A nanobody and its variants against the stress protein UspA

A glutamate on a helix of UspA, a universal stress protein from Rhodobacterales, was the most distinctive residue of the site studied here. Such a side chain offers a partner two things: a short hydrocarbon stem to pack against and a charged tip that accepts hydrogen bonds. A series of nanobody variants was ranked against this site. All structures and binding outcomes were computed predictions, and none was measured.

The target sequence was: MFKSILLALDINDPDGAVRCTKAAVEMVTSQGASLHILNVVPDDGMAIVSASLKADHNETAVEASRAALRAWAQSNVPPELGPQLHVARGKIYDQILKTARKLNVDAIVVGAHNPELKDYLLGSNAARVARHAKQSVFVIR

The starting nanobody was: QLQLVESGGGLVQAGGSMRLSCAASRNIGNDLVGWHRQAPGKQRELVAKIYRENTNYADSVKGRFTISRDNTKNTVYLQMNSLKVEDTAVYYCAAFDPSSWKSYWGQGTQVTVSS

Predicted starting complex, target first:
Amino acid sequence: MFKSILLALDINDPDGAVRCTKAAVEMVTSQGASLHILNVVPDDGMAIVSASLKADHNETAVEASRAALRAWAQSNVPPELGPQLHVARGKIYDQILKTARKLNVDAIVVGAHNPELKDYLLGSNAARVARHAKQSVFVIR
Amino acid sequence: QLQLVESGGGLVQAGGSMRLSCAASRNIGNDLVGWHRQAPGKQRELVAKIYRENTNYADSVKGRFTISRDNTKNTVYLQMNSLKVEDTAVYYCAAFDPSSWKSYWGQGTQVTVSS
């Protein structure tokens, strides 16, 4: 059914990222799909990285995210699937939608979790992606 | 355990053809099997993968390379046509067993495309 799948990861939510990754790997394997993995650096995610690095440039925050995503994929994604890794900066839901369109994927896999909400509630980025995507959206609880 | 042994590499002129074989020590009909390559100074990249009847190819090889499987011989093939100098790399066979979540890799076979 699906030929190309976008996994949108929040590497700052490792339990959710593991669940989403397992779901995406099972889908990609069973359908022989290509796998894309996206991490979005929020506009203020630079503040978190900048606090660690003390006023570094935006390019440094994106490069740090790319290194972290590469390391995470090496530990959590079977390399046989050949995942293509992407980093974008901006509003999380917006960059997920833009990347899905640019890559022409068939499906988007996102996590439901927002640590500031009760467990059964859908986080705002997952809700916005599900509402606005033209692709099929899988929300992993 | 699963052992994978690649063969069929060597020297070939640009425009030529070559077939790689990946012989497995057990049936791999339910494994995801892929061919990967690593050119000097570059990262390893997926070239083609097969799971049951589903195939997927890197854009750089679409239309030139074909992955296929013979389950009676526990062997996966990569037919490489219209070879280019930029196809020069070590080619690795890899299998992912989704039931055990385990990955297996061969030792690689060198493909050198001369102009």

Residues are numbered sequentially along each chain, not by an antibody scheme. In the starting model the glutamate, target E80, was surrounded by binder L32, H36, A94, F96 and W105, and formed a hydrogen bond with binder S103. Nearby, target V25, T29 and P78 offered a largely nonpolar surface to CDR3. From CDR2, binder K49 and N56 made hydrogen bonds to the backbone of a target loop, at A33 and G32 respectively. Each design was made by editing the current lead, the best binder up to that point, which at first was the starting nanobody.

D31F, N54Y and W101Y, when placed together in the starting nanobody, shifted predicted binding unfavorably. Binder D31 had made no steady contact, N54 had rested against target Q31, and W101 had covered target K22, V25 and P78. The variant could not be placed on the target with confidence. The smaller ring at 101 may have covered that patch less well, but the loss could not be assigned to any one edit, and none was kept.

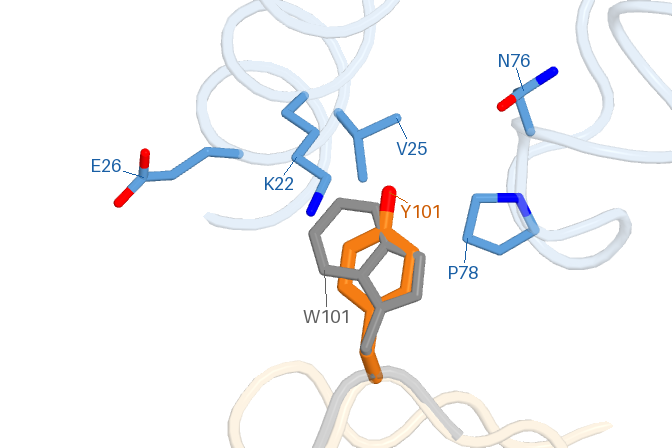
W101Y is shown near target K22, V25, E26, N76 and P78, with the old side chain gray, the new one orange and the target residues blue. The close-ups each come from a single predicted structure, whose polar contacts are dashed; the text counts only contacts that most of the models share.

With the current lead as the baseline, L32N, N56S and F96E sharply lowered predicted affinity. Binder L32 had lain against target T29, E80 and L81, F96 against V25, P78 and E80, and N56 had bonded to the backbone of target G32. No reliable pose remained. The edits made two hydrophobic side chains polar, brought a negative charge near E80 and shortened a hydrogen-bonding group, any of which could have been costly. All three were dropped.

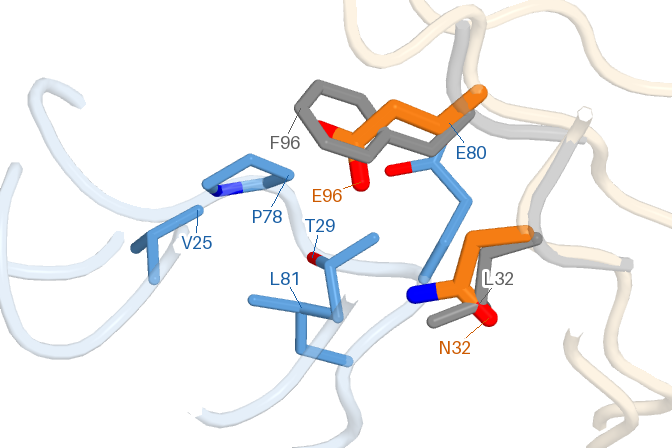
F96E and L32N are laid onto the earlier design's pose, beside target V25, T29, P78, E80 and L81.

Under S103N, modelled binding was far worse. The serine had formed a hydrogen bond with target E80, and with asparagine the binder's position became uncertain. Asparagine can also donate hydrogen bonds, but its amide is larger and reaches farther, so the bond probably depended on the short reach of the hydroxyl. Serine stayed.

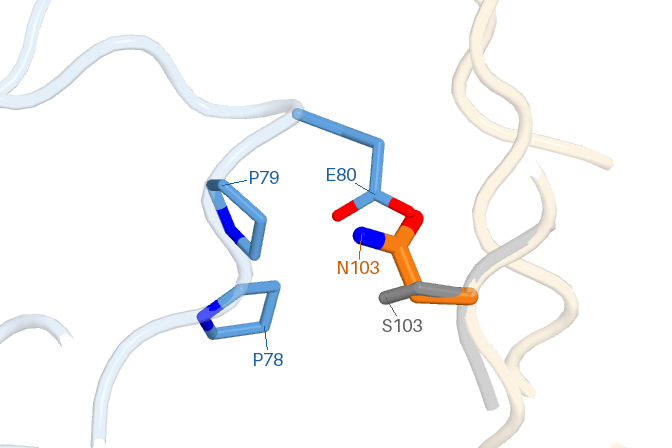
S103N is shown with target P78, P79 and E80.

In comparison to the current lead, the binder carrying Y51D showed a large loss of predicted affinity. The tyrosine, in CDR2, had leaned on target T29 and S30 near the end of a helix, whereas the variant had no well-defined pose. Aspartate is short and costly to strip of water, which likely made it a poor substitute for a broad ring. The edit was discarded.

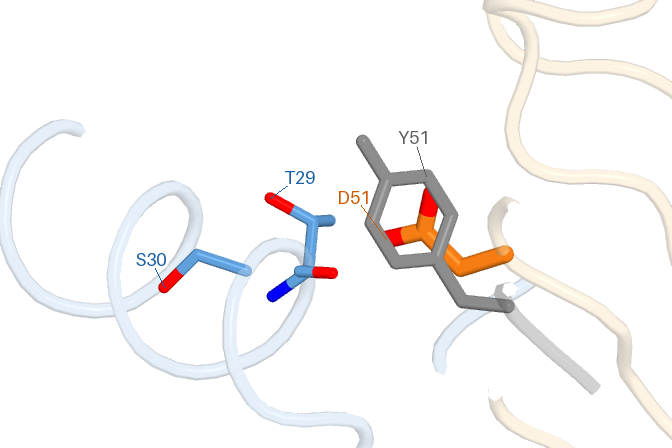
Y51D is shown with target T29 and S30.

Given N30D, the binder was expected to bind the target about as well as before. This CDR1 position made no steady contact as either amide or acid, so the added charge apparently lay too far from the target to matter. The current lead was unchanged.

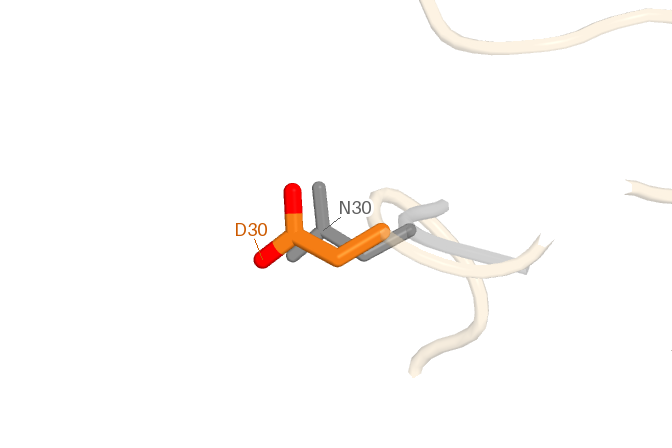
N30D is shown, with no target residue close enough to be drawn.

The N54L variant showed improved binding in the prediction. The asparagine in CDR2 had touched target Q31, while leucine lay against both Q31 and G32, where the helix gives way to a loop. Glycine leaves its backbone exposed, and a branched nonpolar side chain may have fitted well over it. Elsewhere, binder P98 lost its contact with target T29 and binder W105 its contact with E80. This design became the current lead.

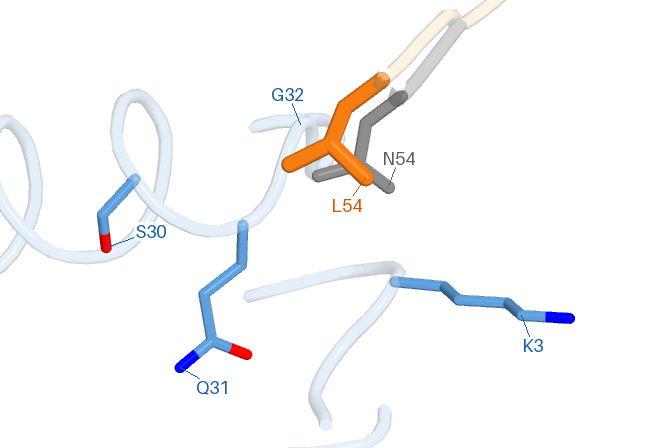
N54L is shown with target K3, S30, Q31 and G32.

K102Q, when placed in the current lead, left predicted binding about where it was. Although this CDR3 residue sat between two contact residues, binder W101 and S103, neither lysine nor glutamine engaged the target steadily. The edit was not carried forward.

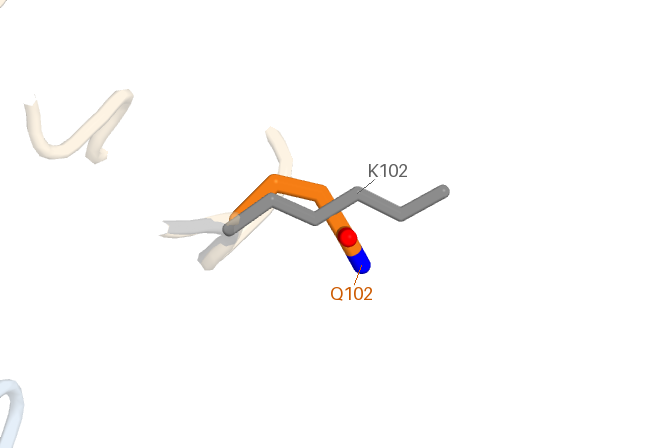
K102Q is shown, with no target residue near enough to appear.

Against the same baseline, A94L greatly lowered predicted affinity. The alanine, at the base of CDR3, had set its methyl group against target E80, and the leucine variant gave no trustworthy pose. The likely cause was crowding, since several other binder side chains already surrounded the glutamate. Alanine was retained.

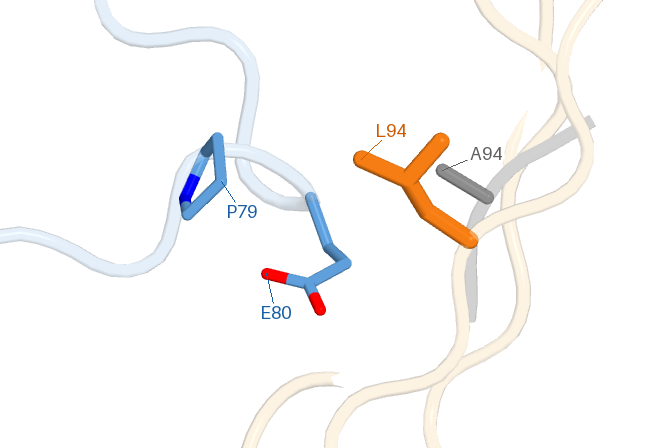
A94L is shown with target P79 and E80.

Under L54S, N56D and A94E, computed binding was far worse. Binder L54 had covered target Q31 and G32, N56 had bonded to the G32 backbone, and A94 had touched E80. The new contacts could not be established. Serine offers less surface than leucine, aspartate lacks the donor group of asparagine, and glutamate at 94 would bring both bulk and a like charge to E80. Each was a plausible cause, but their effects could not be separated, and the set was dropped.

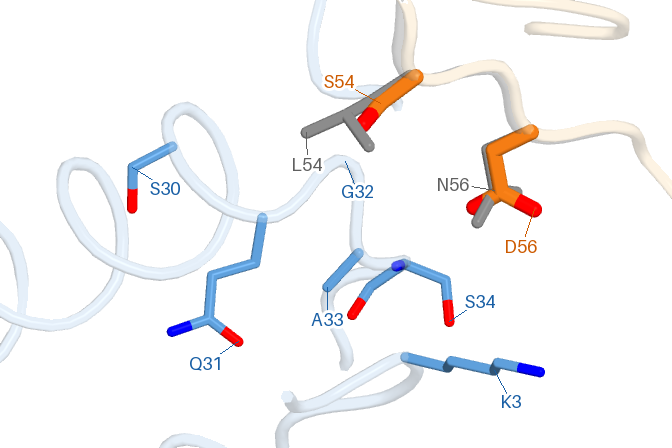
N56D and L54S are laid onto the earlier design's pose, beside target K3 and the stretch from S30 to S34.

Compared with the current lead, the binder carrying F96L showed a steep loss of predicted affinity. In that lead, the CDR3 phenylalanine rested on target P78 and E80, and with leucine the model settled on no clear arrangement. Hydrophobicity alone thus seemed insufficient here. Aromatic faces pack well against proline rings, which may explain the difference. The edit was not kept.

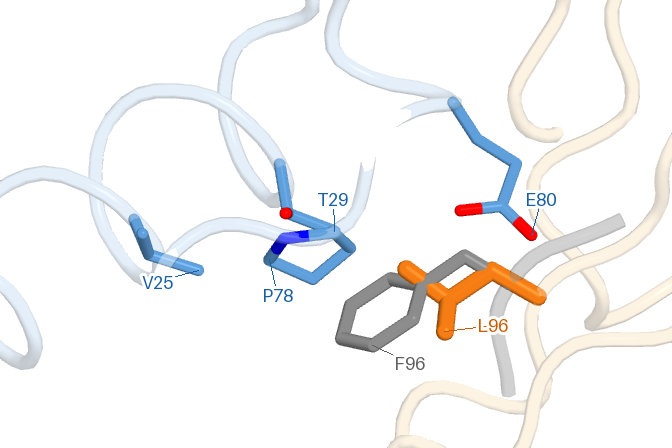
F96L is shown with target V25, T29, P78 and E80.

Given F96W, the binder was expected to bind the target better. Tryptophan kept the contacts that phenylalanine had made with target P78 and E80 and also reached V25 and T29. Its larger ring system appeared to bridge the two sides of the site, from the helix bearing V25 to the segment bearing E80. F96W joined N54L in the current lead.

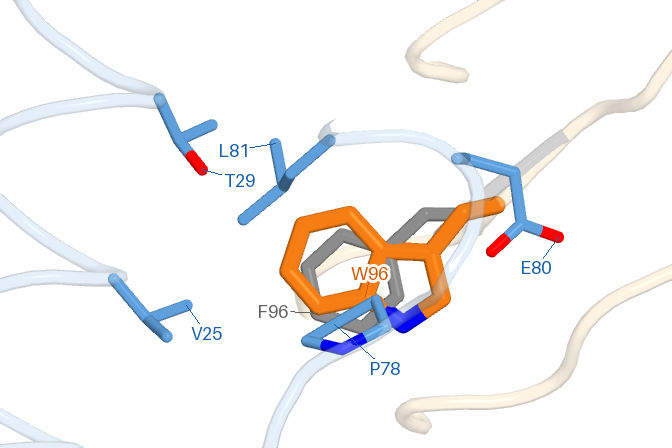
F96W is shown with target V25, T29, P78, E80 and L81.

The D31Y variant showed improved binding in the model. Neither aspartate nor tyrosine at this CDR1 position touched the target steadily, so the contacts did not explain the gain. An indirect effect on the loop carrying binder L32 was possible but unproven. The edit was carried forward.

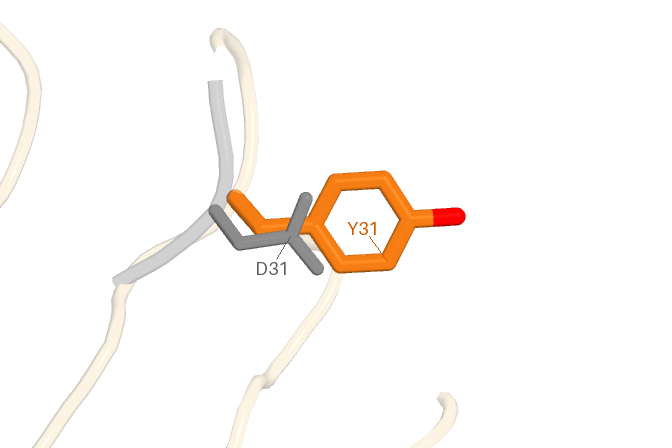
D31Y is shown, with no target residue within drawing range.

L32H, when placed in the current lead, caused a large unfavorable shift in predicted binding. Leucine had nestled among target T29, E80 and L81, and the histidine variant could not be positioned reliably. A flat, polar ring probably suited this space less well than a branched hydrocarbon. That reading also fitted the earlier design containing L32N, although other edits had been present there. Leucine stayed.

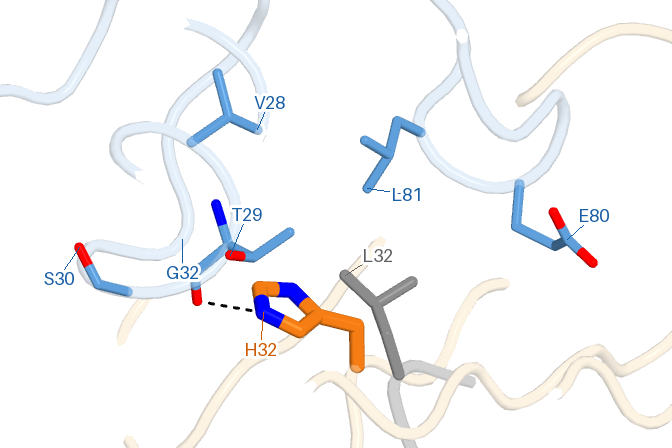
L32H is shown with target V28, T29, S30, G32, E80 and L81.

With the current lead as the baseline, P98L lowered predicted affinity. The CDR3 proline had only grazed target T29. Leucine made fuller contact with it, but the whole binder shifted. Binder L32 gained a contact with target P78, H36 formed a hydrogen bond with target E80, and L46 moved from target G82 to E80. Meanwhile binder K49 lost its bond to the backbone of target A33, and L54 left target G32. The losses along that loop may have outweighed the gains, and proline was retained.

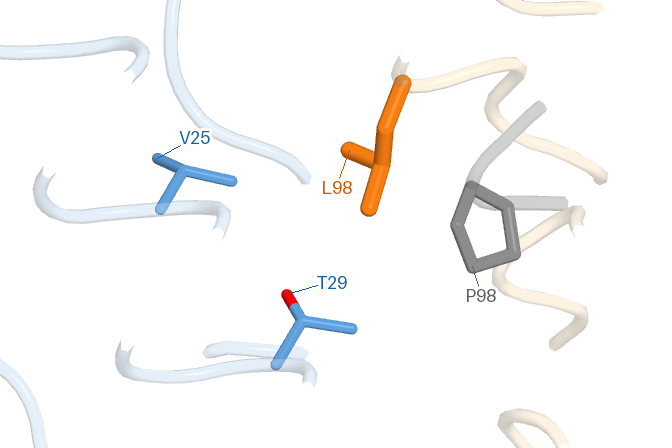
P98L is shown with target V25 and T29.

Under W96T, modelled binding was much worse. Tryptophan had spanned target V25, T29, P78 and E80, while threonine yielded no dependable pose and was presumably too small to cover that surface. As with leucine at this position, removing the aromatic ring went with a large predicted loss. Tryptophan stayed.

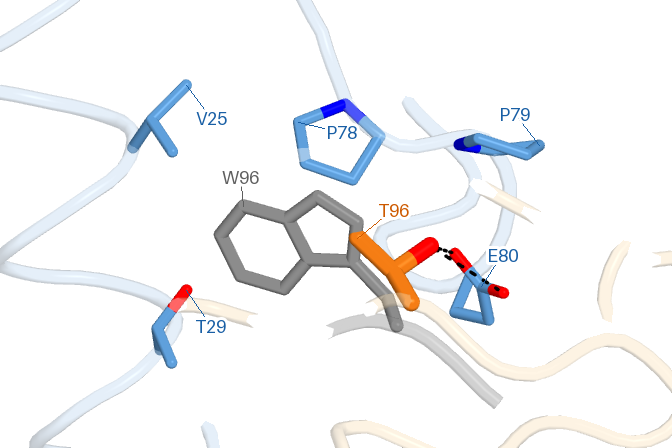
W96T is shown with target V25, T29, P78, P79 and E80.

Relative to the current lead, the binder carrying Y51L showed a large loss of computed affinity. Tyrosine had lain against target T29, and without it the placement of the binder was again uncertain. Since both nonpolar leucine and charged aspartate fared badly, the position seemed to need something particular to tyrosine, whether its ring, its reach or its hydroxyl. The edit was set aside.

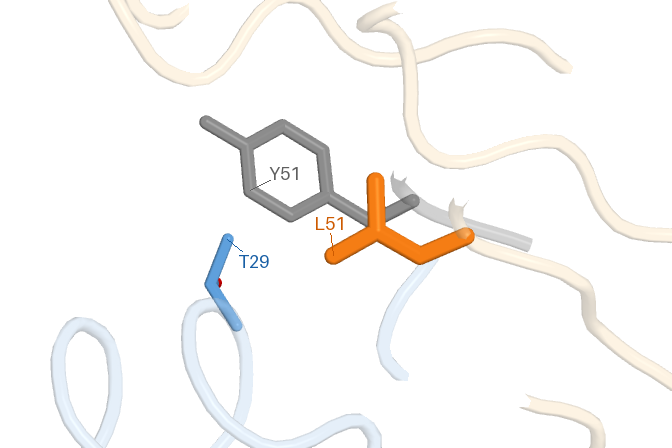
Y51L is shown with target T29.

Given G29A, S100T and K102D together, the binder was expected to bind the target better. None of these positions, the first in CDR1 and the others in CDR3, made steady contact before or after. Elsewhere, binder P98 settled against target T29 again, and binder W105 gained a hydrogen bond to E80. The edits may have adjusted the loops that present the contact residues, but no single one could be credited. All three were kept.

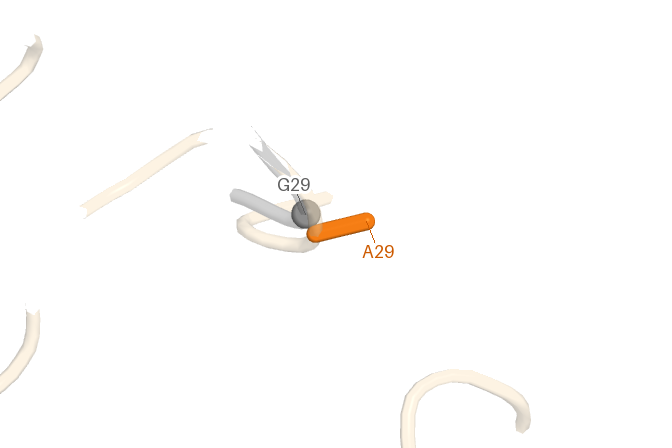
G29A is shown, with no target residue close enough to be included.

This last design was the best of the series, and its predicted binding ranked far above that of the start. It carried G29A, D31Y, N54L, F96W, S100T and K102D, and its interface was modelled with confidence.

Its sequence was: QLQLVESGGGLVQAGGSMRLSCAASRNIANYLVGWHRQAPGKQRELVAKIYRELTNYADSVKGRFTISRDNTKNTVYLQMNSLKVEDTAVYYCAAWDPSTWDSYWGQGTQVTVSS

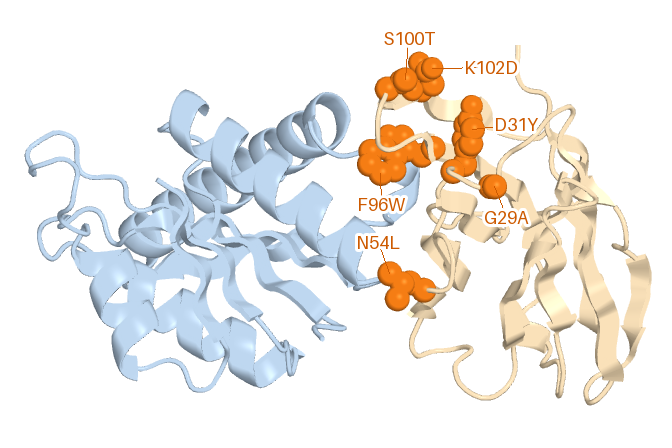
The final complex is shown with the target pale blue, the binder pale orange and the side chains that differ from the start as orange spheres.

The predictions favored a binder that enclosed target E80 without crowding it. In the final model, binder L32, H36, W96 and W105 lay against the glutamate, while S103 and W105 formed hydrogen bonds with it. The preferred side chains were a nonpolar leucine at binder position 32, a small alanine at 94 and a short hydroxyl at 103. Over target V25, T29 and P78, the predictions favored aromatic rings, with tryptophan ahead of phenylalanine at 96 and tyrosine at 51. Binder W101 also covered this surface, though it was never edited alone. Around the target loop at G32, leucine was preferred at 54, and binder K49, T55 and N56 supplied hydrogen bonds to target A33, G32 and nearby K3.

The predictions disfavored larger residues at binder positions 94 and 103, polar ones at 32, loss of the ring at 51 or 96, and leucine in place of proline at 98. Acidic side chains near E80 appeared only in poorly ranked combinations, so they remained suspect. Edits outside the contact surface were sometimes neutral and sometimes helpful, but every favored design kept aromatic cover on the nonpolar patch and a close fit around the glutamate.